The target is a bacterial protein of the vicinal oxygen chelate (VOC) family, or possibly one domain of it. The site consists largely of β-strands and neighbouring loops, and the binder is a 93-residue miniprotein. All structures and changes in binding described here come from computation, not from experiment.

Target sequence: MPFMYCEDAGAAADFYKKVFEATELHRAVEHGRASHVQLAIGNTRVMLSDATMPHVAESIAKGYVRTPHQLPGTPLHLYLYVPDADAAFQRAIDSGSEMVHPVEDEPWGDRCGGVRDPFGHIWYIATPLKDVRR

Starting binder: SDRYYLLVVFRDADGNVIVIAPSDDPDEPAQYRLRRRRVGGRVRYTFRPYRVRVRLPRRPARRALRAAFAALFPGADPEEAAEIKRQAREQLA

Predicted complex (target, then binder):
């Protein structure tokens, strides 16, 4: 299960629900904020961890954790297959994401585009070419 | 047939790509490696299951390979990008 550090885990959960049709499985609240949010995206679970929590702030101070915004570039990418890459990409852009790569037909068999979400995570959003509706 | 399928993709210091795919057991995810090797002065990419003890359907492996090739493009110059595309076509044919 991937752990994704965000400056606002509650806002990130709302974003992924809207953009990727994520469903919330569980939420922990600490200090009046969502400290952790577990989401389902299709058959995959992700954990959102709020970087403002004291134990995460301590790990950041010790150099064990960095949020995407604390790095010059992220060491990982999230590659997400969706039913309609064009539609999901557009929802991501309309919800405050920055385009990293336009949506294009790629030689490896996907129609794929890339965004940096408002929390700094990089998503490649793909639909297999055989499933693209023209 | 699932509407959404998430892969976690990262690179190591040697330029290999690691792909982590979901499984029915969250404690035993499927792992794949696209290894970057220099052979006779040429860069070659070889795809192998990495720390996999569970046989996976062919479709998850092909998805992992596609995601691994996509992860090589950030920072690639045009000549390197063309070679990555050529090897991707060859391996995904």
């Amino acid at each position: 299960m991937p752990f994704m550090y965000c400056e606002d885990a509650g806002a990130a959960a709302d974003f992924y629900k809207k953009v990727f049709e994520a469903t919330e499985l569980h939420r922990a609240v600490e200090h009046g904020r969502a400290s952790h949010v577990q989401l389902a995206i299709g058959n995959t679970r992700v954990m959102l961890s709020d970087a403002t929590m004291p134990h995460v702030a301590e790990s950041i101070a010790k150099g064990y954790v960095r949020t995407p915004h604390q790095l010059p570039g992220t060491p990982l990418h999230l590659y997400l297959y969706v039913p309609d890459a064009d539609a999901a990409f557009q929802r991501a852009i309309d919800s405050g994401s920055e385009m990293v790569h336009p949506v294009e037909d790629e030689p490896w068999g996907d129609r794929c585009g890339g965004v940096r979400d408002p929390f700094g995570h990089i998503w490649y959003i793909a639909t297999p070419l055989k499933d693209v509706r023209r | 047939s699932d509407r959404y399928y998430l892969l976690v993709v990262f690179r190591d210091a040697d330029g290999n790509v690691i792909v982590i795919a979901p499984s029915d057991d969250p404690d035993e995810p499927a792992q794949y490696r696209l290894r970057r090797r220099r052979v006779g002065g040429r860069v070659r990419y070889t795809f192998r299951p990495y720390r996999v003890r569970v046989r996976l359907p062919r479709r998850p492996a092909r998805r992992a390979l596609r995601a691994a090739f996509a992860a090589l493009f950030p920072g690639a110059d045009p000549e390197e990008a063309a070679e990555i595309k050529r090897q991707a076509r060859e391996q995904l044919a």

At the outset, the binder's first strand pairs with the target's strand from His77 to Tyr81, while two binder helices lie against the target's loop at Pro107 and Trp108. Mutations are always in the binder. Each mutant is built from the running best, initially the starting design, and compared with it.

## Mutant 1: Positions 3, 6, 10 and 89

What happens with Arg3 to Gln, Leu6 to Phe, Phe10 to Lys and Arg89 to Asn? Leu6 nestles among the target's Thr44, Leu78, Leu80 and Trp123. Phe10 meets the target's Leu76 and Arg89 its Pro107, while Arg3 is peripheral.

Result: The mutant is strongly disfavored by the calculation, which finds no reliable binding mode. A ring may crowd the hydrophobic space at position 6, but any of the four mutations could be responsible.

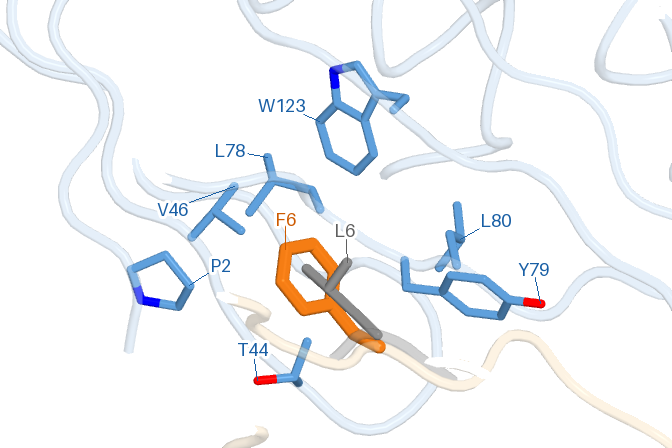
Leu6 to Phe near the target's Thr44, Leu78, Leu80 and Trp123, with the old side chain gray, the new one orange and target residues blue. Each close-up shows one of several predicted models, with close polar atoms joined by dashes; some don't hold up in repeat predictions, and the text doesn't count them.

## Mutant 2: Positions 3, 66, 67 and 70

How do Arg3 to Lys, Arg66 to Tyr, Ala67 to Phe and Ala70 to Ser fare? Arg66 hydrogen-bonds to the backbone of the target's Trp108 and forms a salt bridge with its Asp110. Both alanines rest against the target's Tyr79, and Ala70 also meets its Trp108.

Result: The mutant comes out far behind in the prediction, and its placement is uncertain. Tyrosine cannot make the salt bridge, and phenylalanine may not fit where alanine sits.

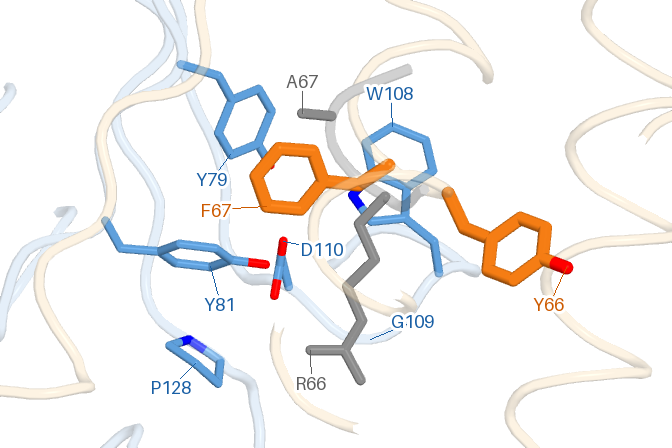
Arg66 to Tyr and Ala67 to Phe near the target's Tyr79, Trp108 and Asp110.

## Mutant 3: Position 9

Val9 makes a backbone hydrogen bond with the target's His77. What does Val9 to Phe do?

Result: The mutant scores far below the running best and yields no dependable complex. The backbone bond needs no particular side chain, so the likelier trouble is a rigid ring obstructing the strand pairing.

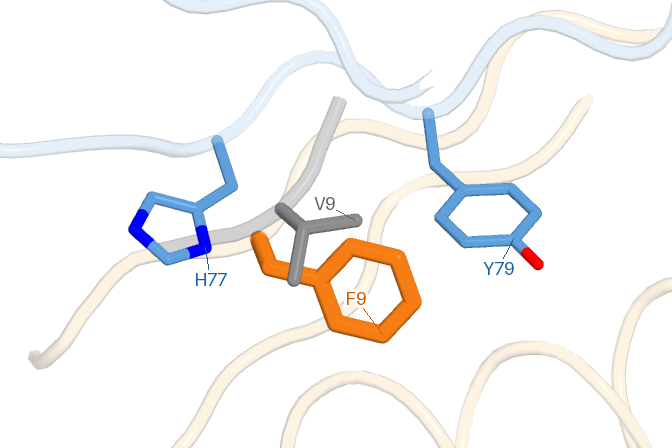
Val9 to Phe beside the target's His77 and Tyr79.

## Mutant 4: Position 52

Val52 lies in a binder loop and makes no lasting contact with the target. What follows from Val52 to Ser?

Result: The mutant is predicted to bind much more tightly and becomes the running best. Ser52 also stays clear of the target, so contacts do not explain the gain. A small polar residue may suit the binder's own loop better.

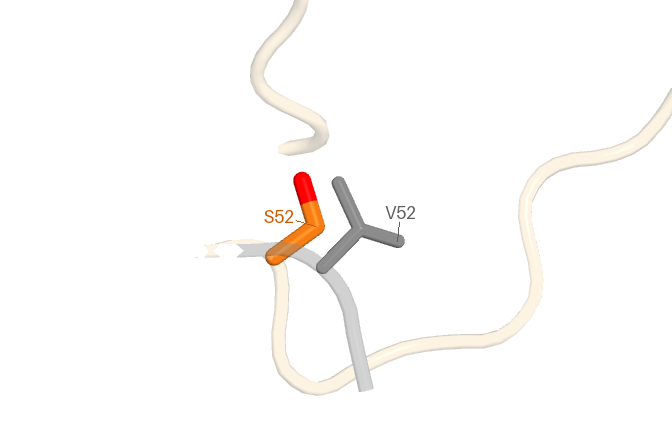
Val52 to Ser, with no target residue close enough to be drawn.

## Mutant 5: Position 74

Pro74, in the binder's first helix, only grazes the target's Tyr124. What is the effect of Pro74 to Phe?

Result: The mutant scores about level with the running best and is not kept. Phe74 reaches the target's His101, Trp108, Cys112 and Tyr124, yet these added contacts bring no clear predicted gain.

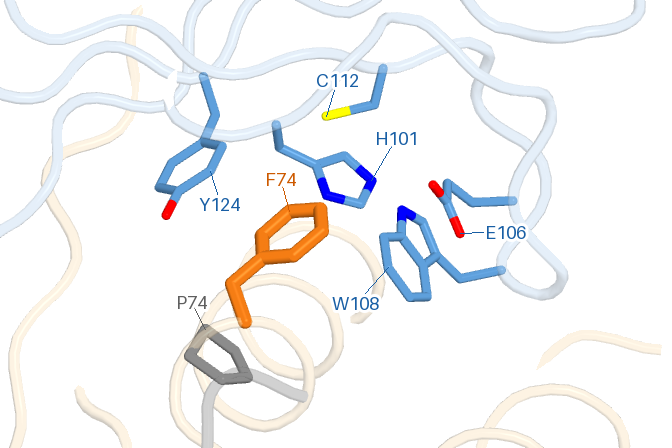
Pro74 to Phe among the target's His101, Trp108, Cys112 and Tyr124.

## Mutant 6: Positions 8, 9 and 74

What if Val8 to Thr and Val9 to Met accompany Pro74 to Phe? Val8 touches the target's Pro2 and Leu76, Val9 pairs with and leans on its His77, and Pro74 skims its Tyr124.

Result: The modelled interface improves, and all three mutations enter the running best. Thr8 adds the target's Leu78, Met9 extends to its Tyr79, and Phe74 makes the same contacts as in mutant 5. Since Phe74 alone changes little, the strand mutations probably contribute. Flexible methionine may fit where a ring does not.

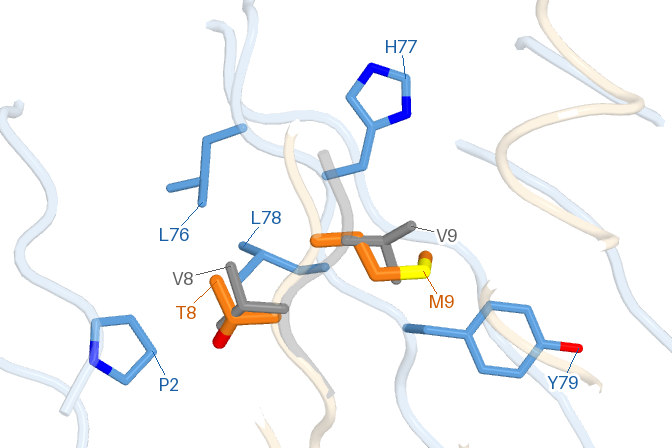
Val8 to Thr and Val9 to Met beside the target's Pro2 and Leu76 through Tyr79.

## Mutant 7: Position 6

Leu6 sits against the target's Thr44, Leu78, Leu80 and Trp123. How does its isomer compare, in Leu6 to Ile?

Result: The mutant is predicted to bind more weakly. Ile6 gains the target's Ile41 and a backbone hydrogen bond to its Thr44, but loses its Leu78. Isoleucine branches closer to the backbone, suggesting that shape matters here as well as hydrophobicity.

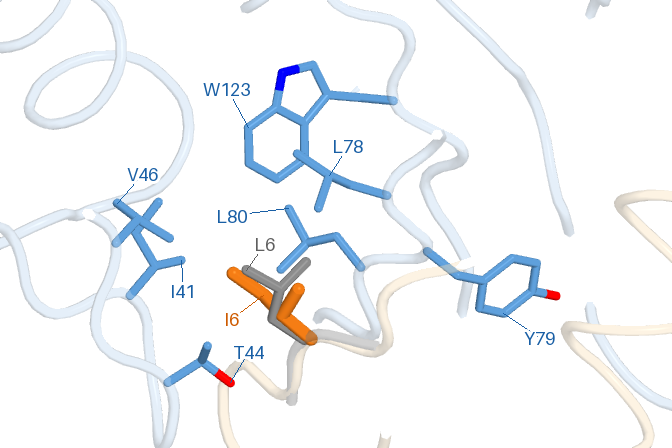
Leu6 to Ile among the target's Ile41, Thr44, Leu78, Leu80 and Trp123.

## Mutant 8: Positions 6, 70, 85 and 92

What comes of Leu6 to Gln, Ala70 to Tyr, Lys85 to Arg and Leu92 to Phe? Leu6 occupies its hydrophobic patch, Ala70 meets the target's Tyr79 and Trp108, Lys85 its Pro107, and Leu92 its Trp108.

Result: The calculation disfavors this mutant. Tyr70 hydrogen-bonds to the target's His101, Arg85 forms salt bridges with its Glu104 and Glu106, and Phe92 stays on its Trp108. However, polar Gln6 loses the target's Leu78 and Trp123, and Phe74 loses its Trp108 and Cys112, perhaps displaced by Tyr70. These losses may outweigh the new bonds.

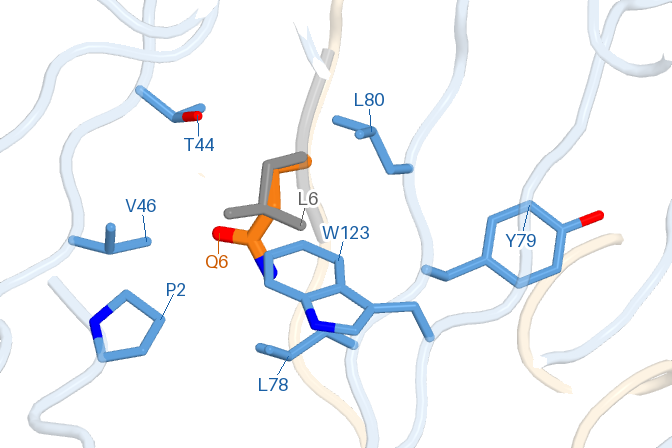
Leu6 to Gln near the target's Thr44, Leu78, Leu80 and Trp123.

## Mutant 9: Positions 63, 66 and 67

Arg63 lies against the target's Tyr81, Arg66 bonds to its Trp108 and Asp110, and Ala67 touches its Tyr79. Where do Arg63 to Leu, Arg66 to Ser and Ala67 to Asn lead?

Result: The modelled interface deteriorates sharply. Leu63 and Ser66 hardly reach the target, Asn67 has no stable contact, and Ala70 loses both partners. The binder's Phe69 and Leu72 make contact instead, suggesting that the helix shifts.

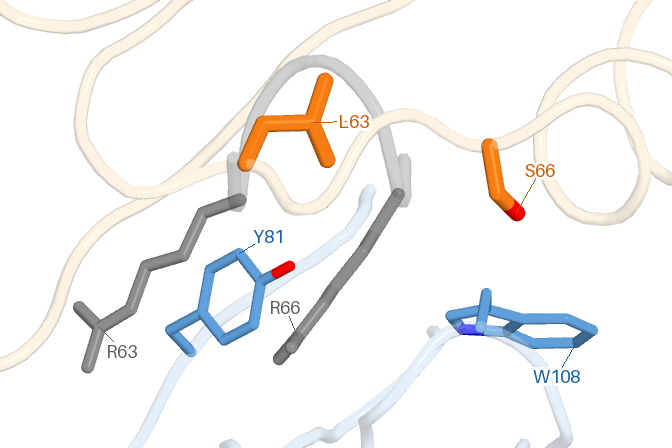
Arg63 to Leu and Arg66 to Ser near the target's Tyr81 and Trp108, with the old binder laid onto the new pose.

## Mutant 10: Position 63

What does Arg63 to Ala do on its own, given that the arginine rests on the target's Tyr81?

Result: The mutant comes out behind in the prediction. Ala63 only brushes that tyrosine. Arginine's long chain and flat, charged tip probably cover the ring in a way that smaller aliphatic residues cannot.

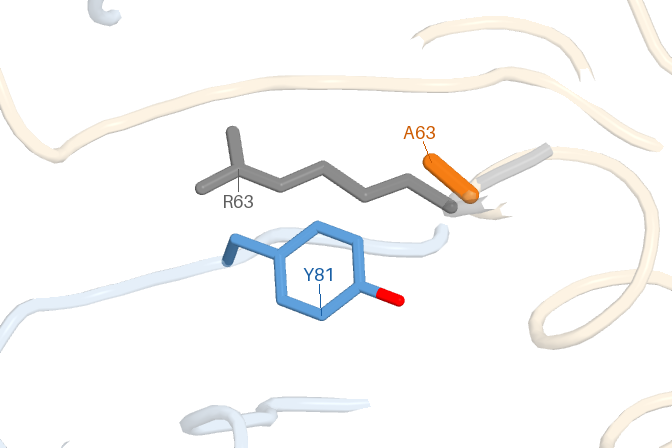
Arg63 to Ala beside the target's Tyr81.

## Mutant 11: Positions 5, 11, 66 and 88

How does the binder respond to Tyr5 to Met, Arg11 to Ile, Arg66 to Tyr and Ala88 to Leu? Tyr5 touches the target's Asn43 and Tyr81, and Arg11 skims its Pro75. Arg66 bonds to the target's Trp108 and Asp110, while Ala88 sits against that tryptophan.

Result: Predicted binding is much weaker. Met5 keeps the target's Tyr81 but loses its Asn43, Tyr66 disengages, and Ile11 and Leu88 make only glancing contact. Losing the bonds of Arg66 is one plausible cause.

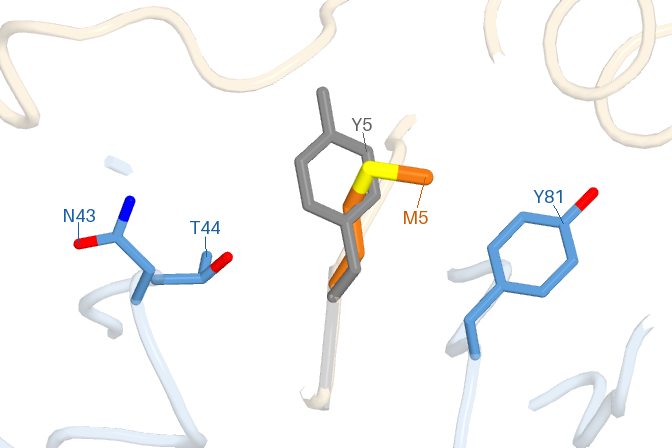
Tyr5 to Met near the target's Asn43, Thr44 and Tyr81.

## Mutant 12: Positions 5, 26 and 85

Tyr5 meets the target's Asn43 and Tyr81, Lys85 meets its Pro107, and Pro26 has no regular partner. What about Tyr5 to Asn, Pro26 to Trp and Lys85 to Tyr?

Result: The mutant scores well below the running best. Asn5 hydrogen-bonds to the target's Asn43, Trp26 reaches its Asn43, Thr44 and Arg45, and Tyr85 stays on its Pro107. These contacts do not explain the drop, though losing the ring at position 5 may matter.

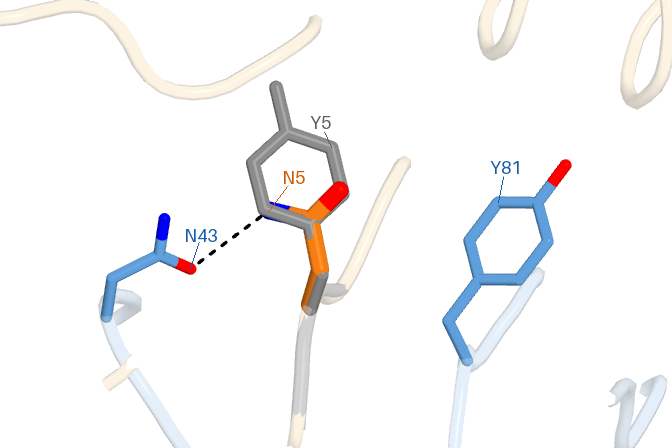
Tyr5 to Asn beside the target's Asn43 and Tyr81.

## Mutant 13: Positions 3, 5, 88 and 89

What happens with Arg3 to Phe, Tyr5 to Arg, Ala88 to Val and Arg89 to His? In order, the old residues touch the target's Pro83, its Asn43 and Tyr81, its Trp108, and its Pro107.

Result: The calculation heavily disfavors the mutant. Phe3 and Val88 gain contacts, Arg5 keeps those of the tyrosine, and His89 comes away. Meanwhile the binder's Tyr4 loses the target's Phe20 and Leu80, and Leu7 loses its Tyr79, so the strand may be seated less well.

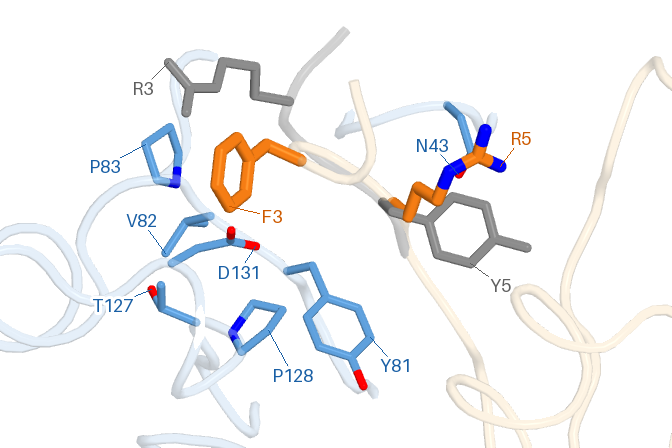
Arg3 to Phe and Tyr5 to Arg near the target's Asn43, Tyr81, Pro83 and Asp131.

## Mutant 14: Positions 9, 10, 43 and 85

How do Met9 to Ile, Phe10 to Glu, Val43 to Thr and Lys85 to Ala fare? Met9 contacts the target's His77 and Tyr79, Phe10 now only grazes its Pro75 and Leu76, and Lys85 meets its Pro107. The binder's Val43 lies outside the interface.

Result: The mutant is favored by the calculation and becomes the running best with all four mutations. Contacts hardly change, so they do not explain why. Isoleucine suits strands, and Glu10 and Thr43 may remove needless hydrophobic surface, but none is tested alone.

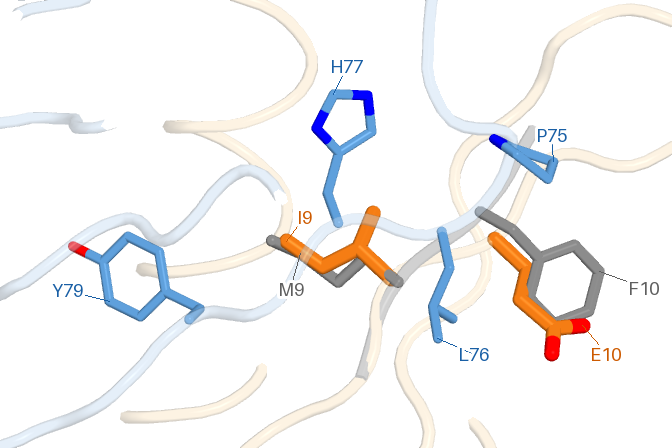
Met9 to Ile and Phe10 to Glu beside the target's Pro75, Leu76, His77 and Tyr79.

## Mutant 15: Position 3

Arg3 touches the target's Pro83. What does Arg3 to Lys do?

Result: Predicted binding is essentially unchanged, and the running best stays. Lys3 keeps the contact, and Tyr4 gains a hydrogen bond to the target's Arg91. Either long, positive side chain seems to serve.

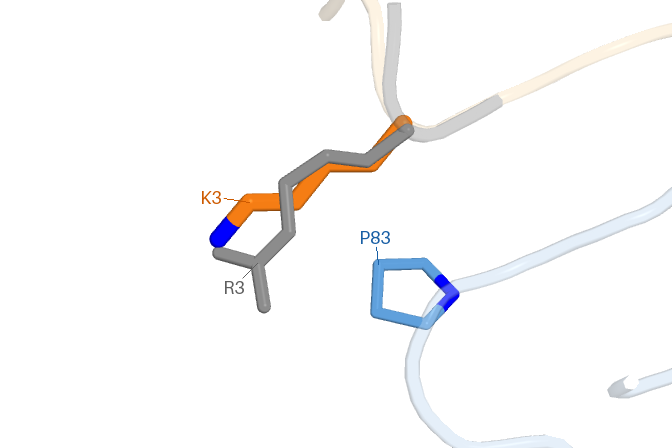
Arg3 to Lys beside the target's Pro83.

## Mutant 16: Positions 5, 6, 85 and 89

What follows from Tyr5 to Asn, Leu6 to Tyr, Ala85 to Pro and Arg89 to His? Tyr5 pairs with the target's Tyr81, Leu6 lies in the patch around its Leu78, and Ala85 and Arg89 meet its Pro107.

Result: The mutant falls far behind in the prediction, with no trustworthy placement. A ring may again crowd position 6, and proline could disrupt the second helix.

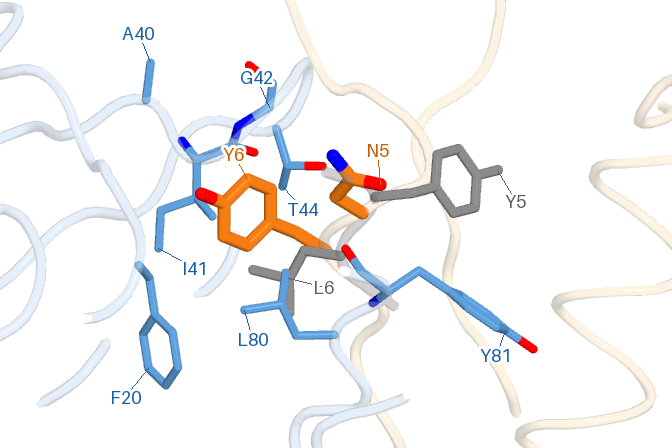
Tyr5 to Asn and Leu6 to Tyr near the target's Ile41, Thr44, Leu80 and Tyr81, with the mutant laid onto the earlier design's pose.

## Mutant 17: Positions 3, 7, 63 and 70

What comes of Arg3 to Met, Leu7 to Tyr, Arg63 to Ile and Ala70 to Val? Arg3 touches the target's Pro83, Leu7 spans its Tyr79 and Tyr81, Arg63 contacts and hydrogen-bonds to its Tyr81, and Ala70 meets its Tyr79 and Trp108.

Result: The modelled interface deteriorates greatly. Met3 moves to the target's Pro128, Tyr7 keeps only its backbone bond to Tyr79 and its contact with Tyr81, and Ile63 loses the hydrogen bond. Val70 adds the target's Tyr124, but Arg66 and Phe74 no longer rest on its Trp108. Extra bulk may push the helix away.

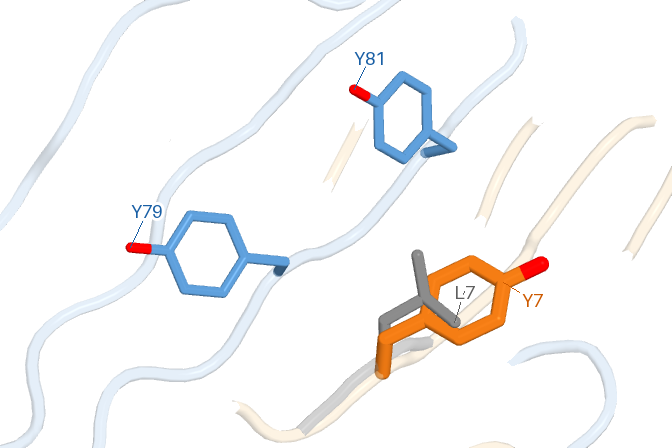
Leu7 to Tyr beside the target's Tyr79 and Tyr81.

## Mutant 18: Positions 3, 7, 74 and 89

How do Arg3 to Gln, Leu7 to Arg, Phe74 to Tyr and Arg89 to Gln compare? The arginines touch the target's Pro83 and Pro107 respectively, Leu7 spans its Tyr79 and Tyr81, and Phe74 sits among its His101, Glu106, Trp108, Cys112 and Tyr124.

Result: The mutant scores below the running best. Both glutamines keep their contacts, and Tyr74 adds a hydrogen bond to the target's Glu106. Arg7 retains only its backbone bond, and Leu6 loses the target's Trp123. Poorer hydrophobic packing along the strand is a likely cost.

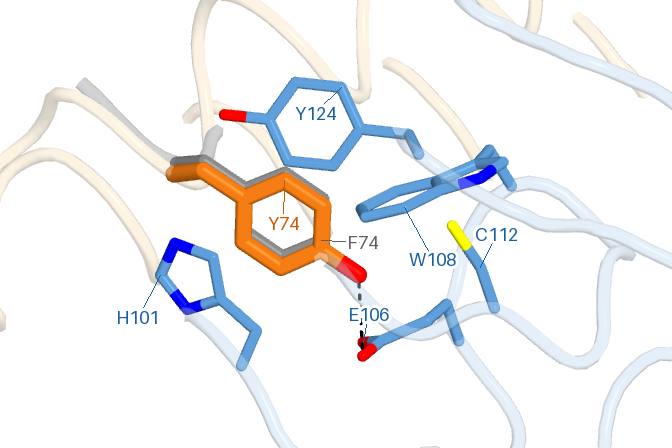
Phe74 to Tyr among the target's His101, Glu106, Trp108, Cys112 and Tyr124.

## Mutant 19: Positions 3, 4, 66 and 70

What happens with Arg3 to Gln, Tyr4 to His, Arg66 to Tyr and Ala70 to Leu? Tyr4 lies among the target's Phe20, Ile41, Leu80, Val82 and Pro83 and hydrogen-bonds to its Glu21. Arg3 touches the target's Pro83, Arg66 bonds to its Trp108, and Ala70 meets its Tyr79 and Trp108.

Result: The mutant is predicted to bind far more weakly. Gln3 stays put, but the smaller His4 loses the target's Glu21 and Leu80 and bonds to its Phe20 backbone instead. Tyr66 loses the hydrogen bond, and Leu70 gains contacts while Phe74 leaves the target's Trp108. Strand and helix may both suffer.

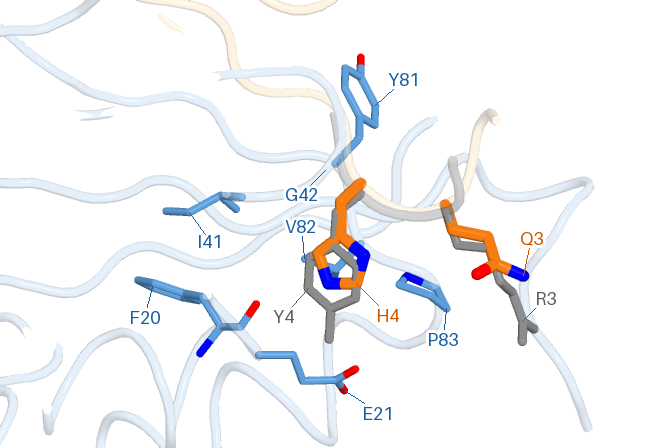
Arg3 to Gln and Tyr4 to His near the target's Phe20, Glu21, Ile41 and Pro83.

## The overall best design

Mutant 14 is the overall best, scoring far above the start with a confidently predicted interface. It carries Val8 to Thr, Val9 to Ile, Phe10 to Glu, Val43 to Thr, Val52 to Ser, Pro74 to Phe and Lys85 to Ala.

Final binder: SDRYYLLTIERDADGNVIVIAPSDDPDEPAQYRLRRRRVGGRTRYTFRPYRSRVRLPRRPARRALRAAFAALFFGADPEEAAEIARQAREQLA

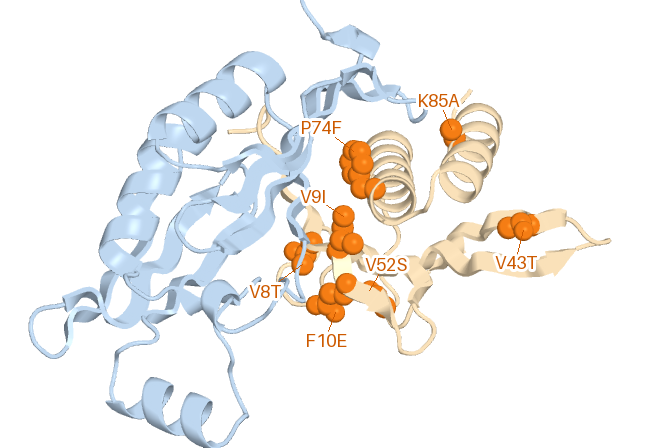
The final complex, with the target pale blue, the binder pale orange and side chains that differ from the start shown as orange spheres.

## What this target wants

The predictions favor a binder strand whose positions 5, 7 and 9 pair with the target's Tyr81, Tyr79 and His77. Single mutations support leucine over isoleucine at position 6, facing the target's Leu78, Leu80 and Trp123, and argue against phenylalanine at 9, where methionine and isoleucine are accommodated. Evidence from combined mutations suggests keeping tyrosine at 4 and 5 and leucine at 7.

On the binder's first helix, the predictions favor Arg63 against the target's Tyr81 and, less directly, Arg66 at its Trp108, with small alanines at 67 and 70 facing its Tyr79. Phe74 fits beside the target's Trp108, though it gives no clear gain alone. The second helix covers the target's Pro107 and Trp108 with Ala85, Ala88, Arg89 and Leu92. Away from the interface, serine is strongly favored over valine at binder position 52.

The calculations caution against rings or polar groups in place of the strand's leucines, extra bulk at the first helix's contacting alanines, and new contacts gained at the expense of existing hydrophobic packing.